# Side-chain swaps in a minibinder against a family I36 peptidase inhibitor

The target is a protein of peptidase inhibitor family I36 from Propionibacteriales, or possibly one domain of it. Its site comprises a short strand bearing aromatic residues and nearby loops rich in polar groups.

Target sequence: MRAITKIAGGLAATAAWAFAGATMASADNGDGLLSCNSGEICFAEHSGGGGGQRHFYYGSGNHANEGNFSSGTPFYHNASSIKNRDTVSAVCVTESGDWVNDSWQFPARSTTWSDFAYDLNDENASHARRSC

Starting minibinder, 66 residues: MSEEERIRRDFRREMDEYERRGLDPPAGLDRWALRAMEKHPNYGFAFRYDPRRKRSEMNMTYDPNA

In silico complex, binder last:
Amino acid sequence: MRAITKIAGGLAATAAWAFAGATMASADNGDGLLSCNSGEICFAEHSGGGGGQRHFYYGSGNHANEGNFSSGTPFYHNASSIKNRDTVSAVCVTESGDWVNDSWQFPARSTTWSDFAYDLNDENASHARRSC
Amino acid sequence: MSEEERIRRDFRREMDEYERRGLDPPAGLDRWALRAMEKHPNYGFAFRYDPRRKRSEMNMTYDPNA
Repeated sequence: MRAITKIAGGLAATAAWAFAGATMASADNGDGLLSCNSGEICFAEHSGGGGGQRHFYYGSGNHANEGNFSSGTPFYHNASSIKNRDTVSAVCVTESGDWVNDSWQFPARSTTWSDFAYDLNDENASHARRSC
Repeated sequence: MSEEERIRRDFRREMDEYERRGLDPPAGLDRWALRAMEKHPNYGFAFRYDPRRKRSEMNMTYDPNA
């Protein structure tokens, strides 16, 4: 967005929103600046919730179509941890590396980031709200 | 024995019981997971059922700041 959508168009040389909120997309979408809210499935680029984040309300059949973490790193094959704040359902995350159909499930109502096991780490390809 | 090792042993013991009783392993994992998170709030959990070995697996992450 060239104008940064600011009313103060040509006059403000700031990112206008160099303040913390300038990079926010939406509460439920991968800006890394928003908390992982109740009902969200939150992925992080690094272990323990580190790096950029990408949040979902729904599942995804193909992470290659899901853009980037808030850091700018592509989401596909670059996630290392997850916090599943769904109130009811586990989340199944499936990898597409050298071993087909390796999947791990992450329990509902998690209050702590769960690191991916070595065979899922940086191999994330899809996720759905179900046990597996 | 560390706390993590004890949790892993308790997981294995309970999953062996579910498997012996013929309970649905995914359902057994969900029930155990809910209790585990309540009992051990500083750990993140992940689970997988290996259908070839007919055994449940668990991965744990400790976060002292959780």

All structures and binding effects described here are computed, not measured. Each mutant is made from, and compared with, the parent sequence, meaning the best design so far.

## G44L and R48A

In the binder's first strand, Gly44 grazes target residues Thr112 to Ser114, while Arg48 lies against target Trp104 and forms a salt bridge with Asp119. The double swap is predicted to be a strongly affinity-reducing change. No reliable complex emerges, which could reflect the lost salt bridge, crowding by leucine, or both.

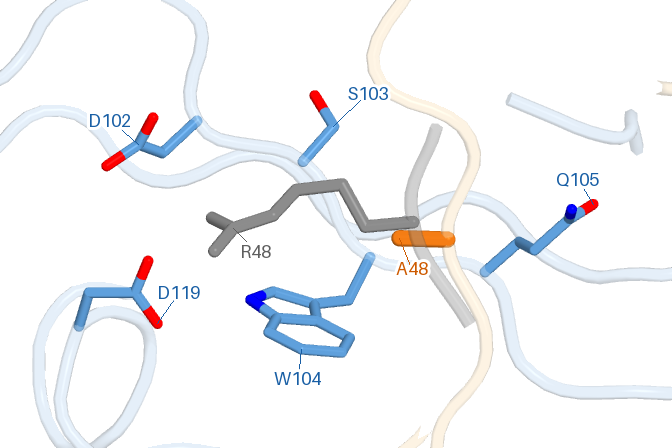
R48A overlaid on the parent pose near target Trp104 and Asp119, with the old side chain gray, the new one orange and target residues blue. In every panel, a dashed line is a polar contact in that particular model; the description keeps to bonds found in a majority of the models.

## N59K

Asn59, in the binder's second strand, contacts target Trp104 and Ala117 and hydrogen-bonds to the Asp115 backbone. The predicted result of N59K is essentially unaffected binding, and the parent sequence stays. Lysine rests along target Asp115, Phe116 and Ala117. Elsewhere, a new hydrogen bond to target Thr111 may help offset lost contacts with Pro107 and Arg109.

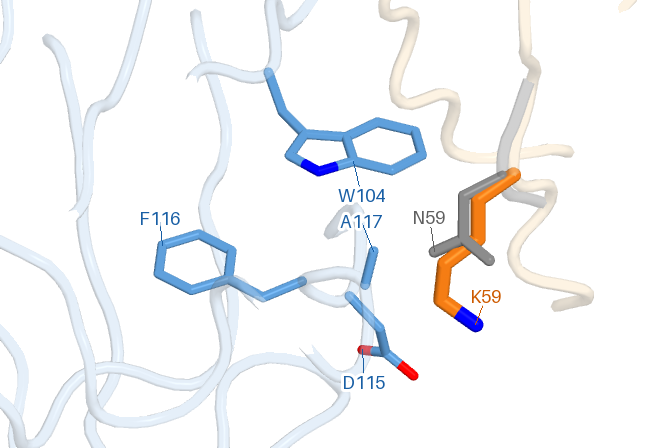
N59K beside target Trp104, Asp115, Phe116 and Ala117.

## R48N

This mutant replaces only binder Arg48, the partner of target Trp104 and Asp119. R48N pushes predicted binding downward. Asparagine still meets Trp104 and adds a hydrogen bond to the target Ser103 backbone, but this apparently cannot make up for the salt bridge, which calls for a long, positive side chain.

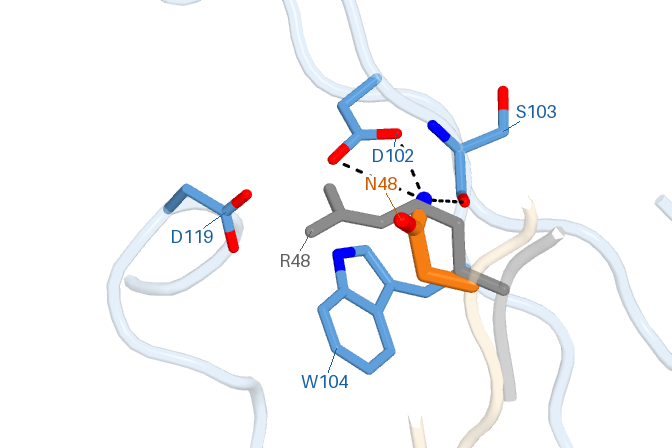
R48N beside target Ser103, Trp104 and Asp119.

## F45Q

Phe45, in the binder's first strand, hydrogen-bonds through its backbone to target Ser114. With F45Q in place, the target is predicted to be engaged far worse than by the parent sequence. The binder cannot be placed reliably. Glutamine could make the same backbone bond, so the ring probably matters in its own right, perhaps by holding the strand in position.

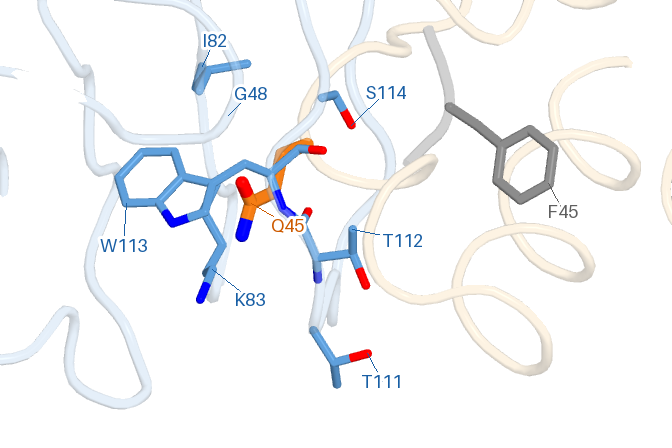
F45Q overlaid on the parent pose near target Thr112, Trp113 and Ser114.

## M37Q

Met37, in the binder's second helix, leans on target Pro107, Arg109 and Ser110. M37Q is computed to be a roughly affinity-neutral change and is not retained. Glutamine keeps only the Ser110 contact, while a new backbone hydrogen bond from binder Pro41 to target Thr111 may compensate.

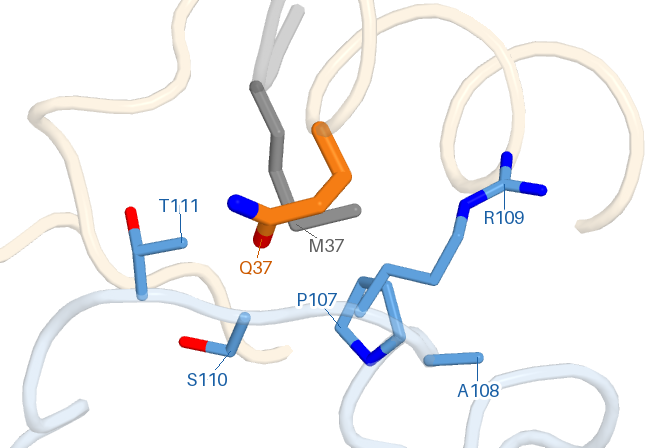
M37Q beside target residues Pro107 to Thr111.

## L29D and F45H

Leu29, in the binder's second helix, brushes target Gln105, and binder Phe45 bonds to target Ser114. The prediction for this pair is much poorer binding. No dependable arrangement is found. Histidine may be too polar to stand in for phenylalanine, although the new charge at position 29 could also contribute.

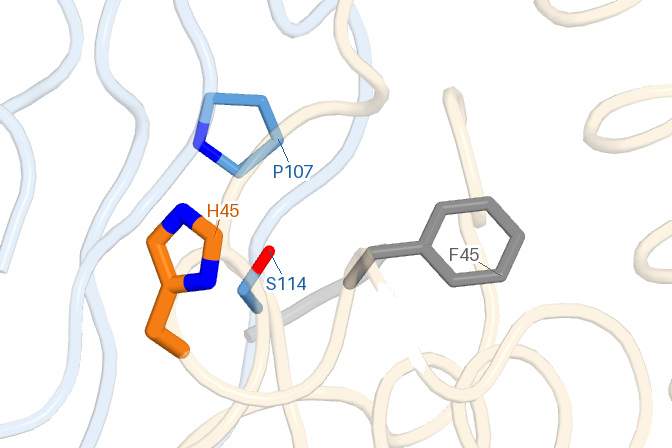
F45H overlaid on the parent pose near target Pro107 and Ser114.

## F47S and M58Q

Binder Phe47 pairs backbone to backbone with target Gln105 and lies against both Gln105 and Pro107. Met58, in the binder's second strand, only skims target Trp104. Together the swaps push modelled binding sharply downward, leaving the binder's position uncertain. Loss of the ring beside the proline is a plausible cause, though neither swap is tested alone.

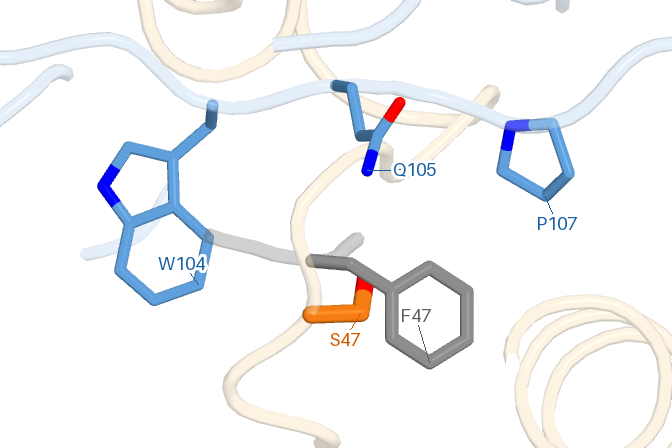
F47S overlaid on the parent pose near target Trp104, Gln105 and Pro107.

## R31D

Arg31, in the binder's second helix, makes no lasting contact with the target. With R31D in place, the target is predicted to be engaged better, and this mutant becomes the parent sequence. Aspartate also stays clear of the target, and binder Met37 loses touch with target Arg109, so the contacts do not explain the gain. A better charge balance in this arginine-rich binder is one possibility.

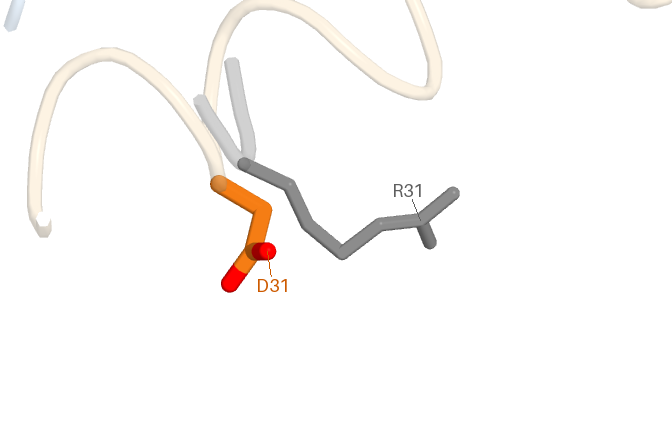
R31D, with no target residue close enough to draw.

## F45E and T61N

Binder Phe45 bonds to target Ser114, while Thr61, in the binder's second strand, touches target Asp115 and hydrogen-bonds to its backbone. The pair is predicted to be a strongly affinity-reducing change. No trustworthy complex results. This fits a need for a nonpolar ring at position 45, but the share due to T61N is unknown.

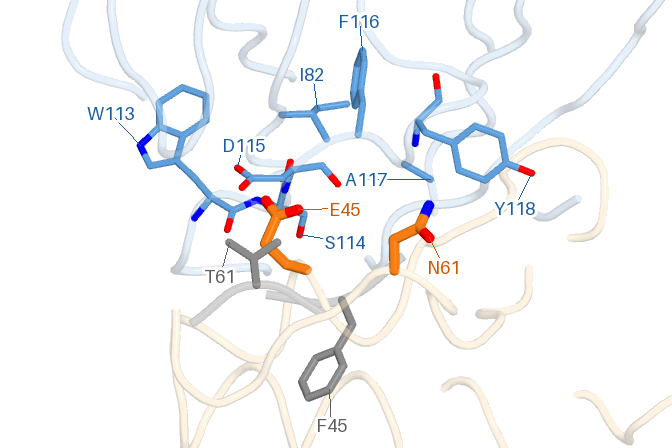
F45E and T61N overlaid on the parent pose near target residues Trp113 to Tyr118.

## L29V and A46T

Binder Leu29 lightly meets target Gln105, and Ala46, in the binder's first strand, nestles against target Trp104 and Phe106. The computed verdict is much poorer binding. The complex is no longer well defined. Branched, polar threonine may fit badly so close to the two aromatic residues, although valine could also weaken the helix.

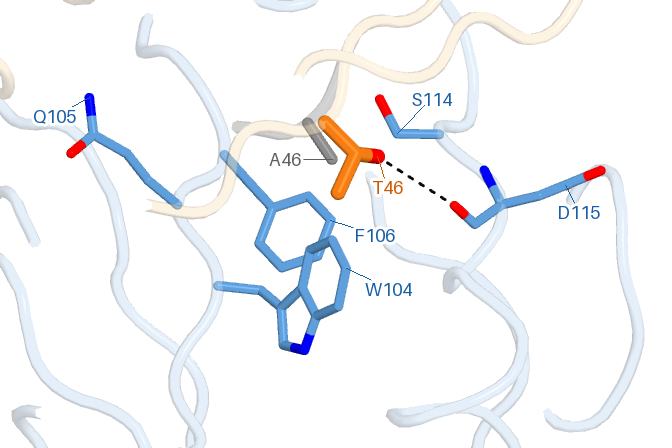
A46T near target Trp104, Gln105 and Phe106.

## A46W and T61I

These swaps replace binder Ala46, next to target Trp104 and Phe106, and binder Thr61, bonded to target Asp115. They push predicted binding far downward. No convincing placement survives. Tryptophan is probably too large for the space, and isoleucine has no hydroxyl for hydrogen bonding, so either could be responsible.

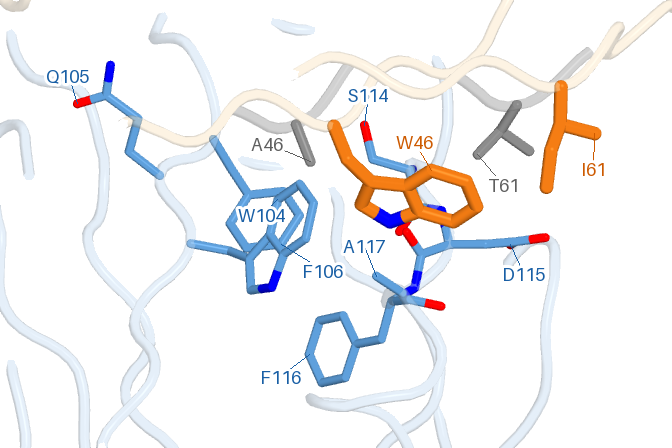
A46W and T61I overlaid on the parent pose near target Trp104, Phe106 and Asp115.

## F45S and A46K

Two binder neighbours change together: Phe45, bonded to target Ser114, and Ala46, facing target Trp104 and Phe106. With both swaps in place, the target is expected to be engaged far worse than by the parent sequence. The binding geometry is unresolved, plausibly because the strand both loses a ring and gains a long, charged side chain in a tight spot.

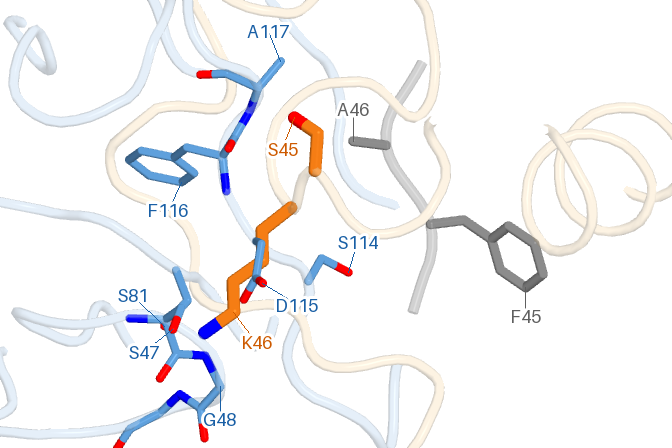
F45S and A46K overlaid on the parent pose near target residues Ser114 to Ala117.

## A46G and M58I

Binder Ala46 sits against target Trp104 and Phe106, whereas binder Met58 scarcely reaches Trp104. The double swap is predicted to be an affinity-enhancing change, and both join R31D in the parent sequence. Gly46 only grazes the target strand, Ile58 has no persistent target contact, and binder Thr61 gains one with target Ser114. Glycine may let the strands settle together, or isoleucine, which favors strands, may steady the binder. Their effects cannot be separated.

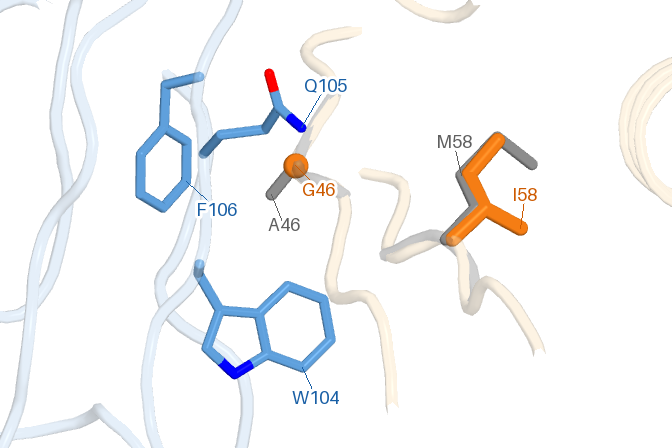
A46G and M58I near target Trp104, Gln105 and Phe106.

## P51R and N59H

Pro51 lies in a binder loop without a regular target partner, while binder Asn59 meets target Trp104, Ala117 and the Asp115 backbone. The predicted result is about the same binding, so neither swap is kept. Histidine reproduces the asparagine's contacts, which may explain the tolerance. Arg51 reaches target Val100 without evident net benefit.

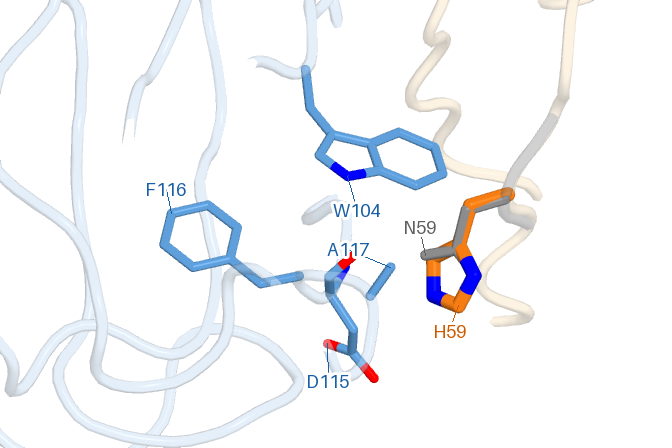
N59H beside target Trp104, Asp115 and Ala117.

## F45L and N59I

In the current parent sequence, Phe45 touches target Pro107 as well as bonding to Ser114, and binder Asn59 still bonds to target Asp115. The swaps push computed binding steeply downward. No reliable complex is obtained. Nonpolar character alone may be insufficient at position 45, but isoleucine also removes a hydrogen-bonding side chain at 59.

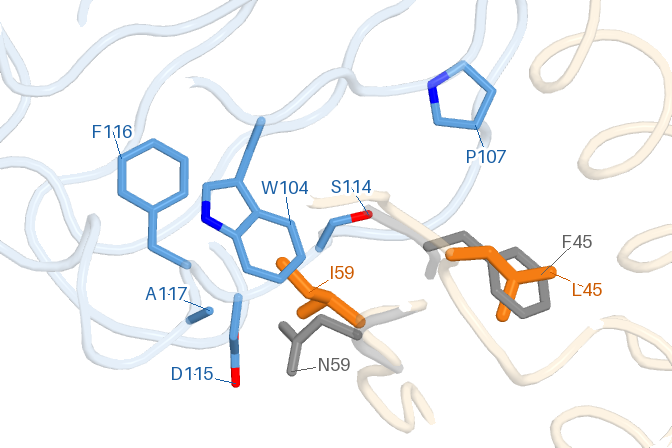
F45L and N59I overlaid on the parent pose near target Trp104, Pro107, Ser114 and Asp115.

## F47K and Y49F

In the binder's first strand, Phe47 contacts target Gln105 and Pro107, and Tyr49 just reaches target Cys132. With these swaps in place, modelled engagement is far worse than with the parent sequence. The binder finds no clear position. The earlier mutant containing F47S also points to the ring at 47, though a role for the tyrosine hydroxyl is not excluded.

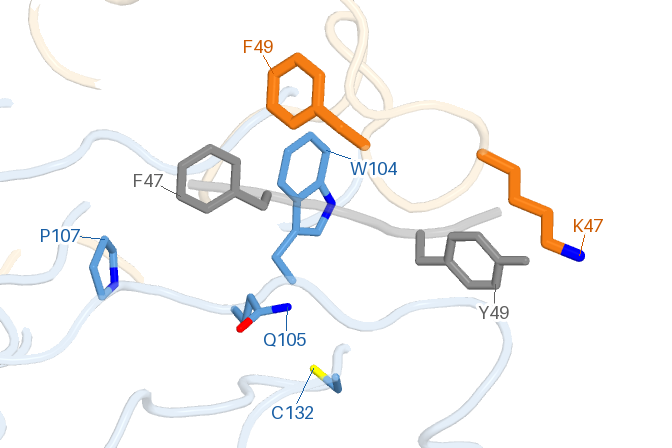
F47K and Y49F overlaid on the parent pose near target Gln105, Pro107 and Cys132.

## L29Q and M37Q

On the binder's second helix, Leu29 brushes target Gln105, and Met37 rests on target Pro107 and Ser110. The pair is predicted to be an affinity-enhancing change and is carried forward. Gln29 hydrogen-bonds to Gln105, while Gln37 keeps the Pro107 contact and bonds to target Ser110 and the backbones of Ala108 and Arg109.

Elsewhere, binder Pro26 and Asp63 gain hydrogen bonds to target Gln105 and Thr112, respectively. Binder Pro41 shifts its bond from target Thr112 to Thr111, and binder Thr61 leaves target Ser114. Amides probably suit this polar surface because they can both donate and accept hydrogen bonds. M37Q alone is roughly neutral in the starting design, so the gain may come from L29Q, the pairing, or interplay with the swaps already retained.

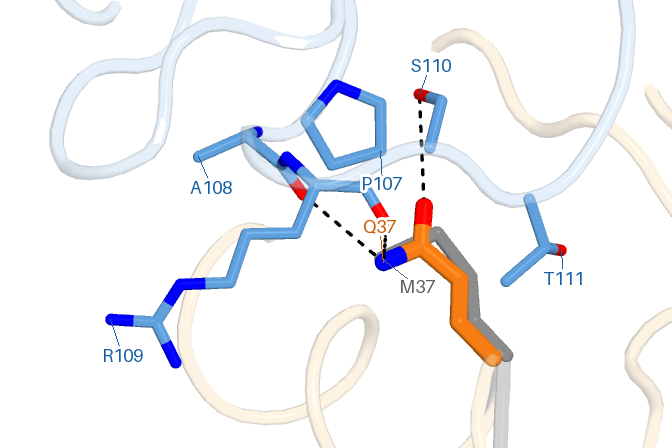
M37Q beside target Pro107, Ala108, Arg109 and Ser110.

## The final design

The best design carries L29Q, R31D, M37Q, A46G and M58I. It is predicted to bind far better than the starting design, with a confidently modelled interface.

Final sequence: MSEEERIRRDFRREMDEYERRGLDPPAGQDDWALRAQEKHPNYGFGFRYDPRRKRSEINMTYDPNA

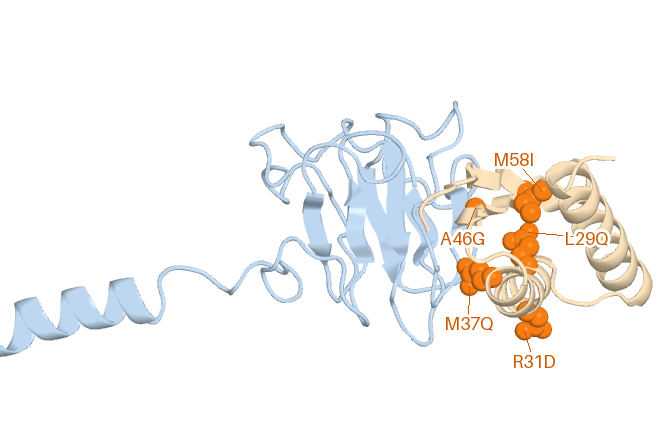
The final complex, with the target pale blue, the binder pale orange and side chains that differ from the start as orange spheres.

## What this target wants from a binder

The predictions favor a binder strand that pairs with the target backbone at Gln105, with phenylalanines at binder positions 45 and 47 against target Pro107. Between them, position 46 does best as glycine or alanine. Arginine is favored at 48, where it reaches both target Trp104 and Asp119. In the second strand, Thr61 holds the target Asp115 backbone, while position 59 accepts asparagine, lysine or histidine.

Around this core, the predictions favor glutamines at binder positions 29 and 37 together, bonding to target Gln105 and the loop from Ala108 to Ser110. They also favor aspartate at 31 and, alongside Gly46, isoleucine at 58, although neither steadily contacts the target.

They argue against replacing either phenylalanine, enlarging position 46 or giving up the salt bridge at 48. Single swaps support these cautions at 45 and 48, whereas those at 46 and 47 are inferred from double mutants.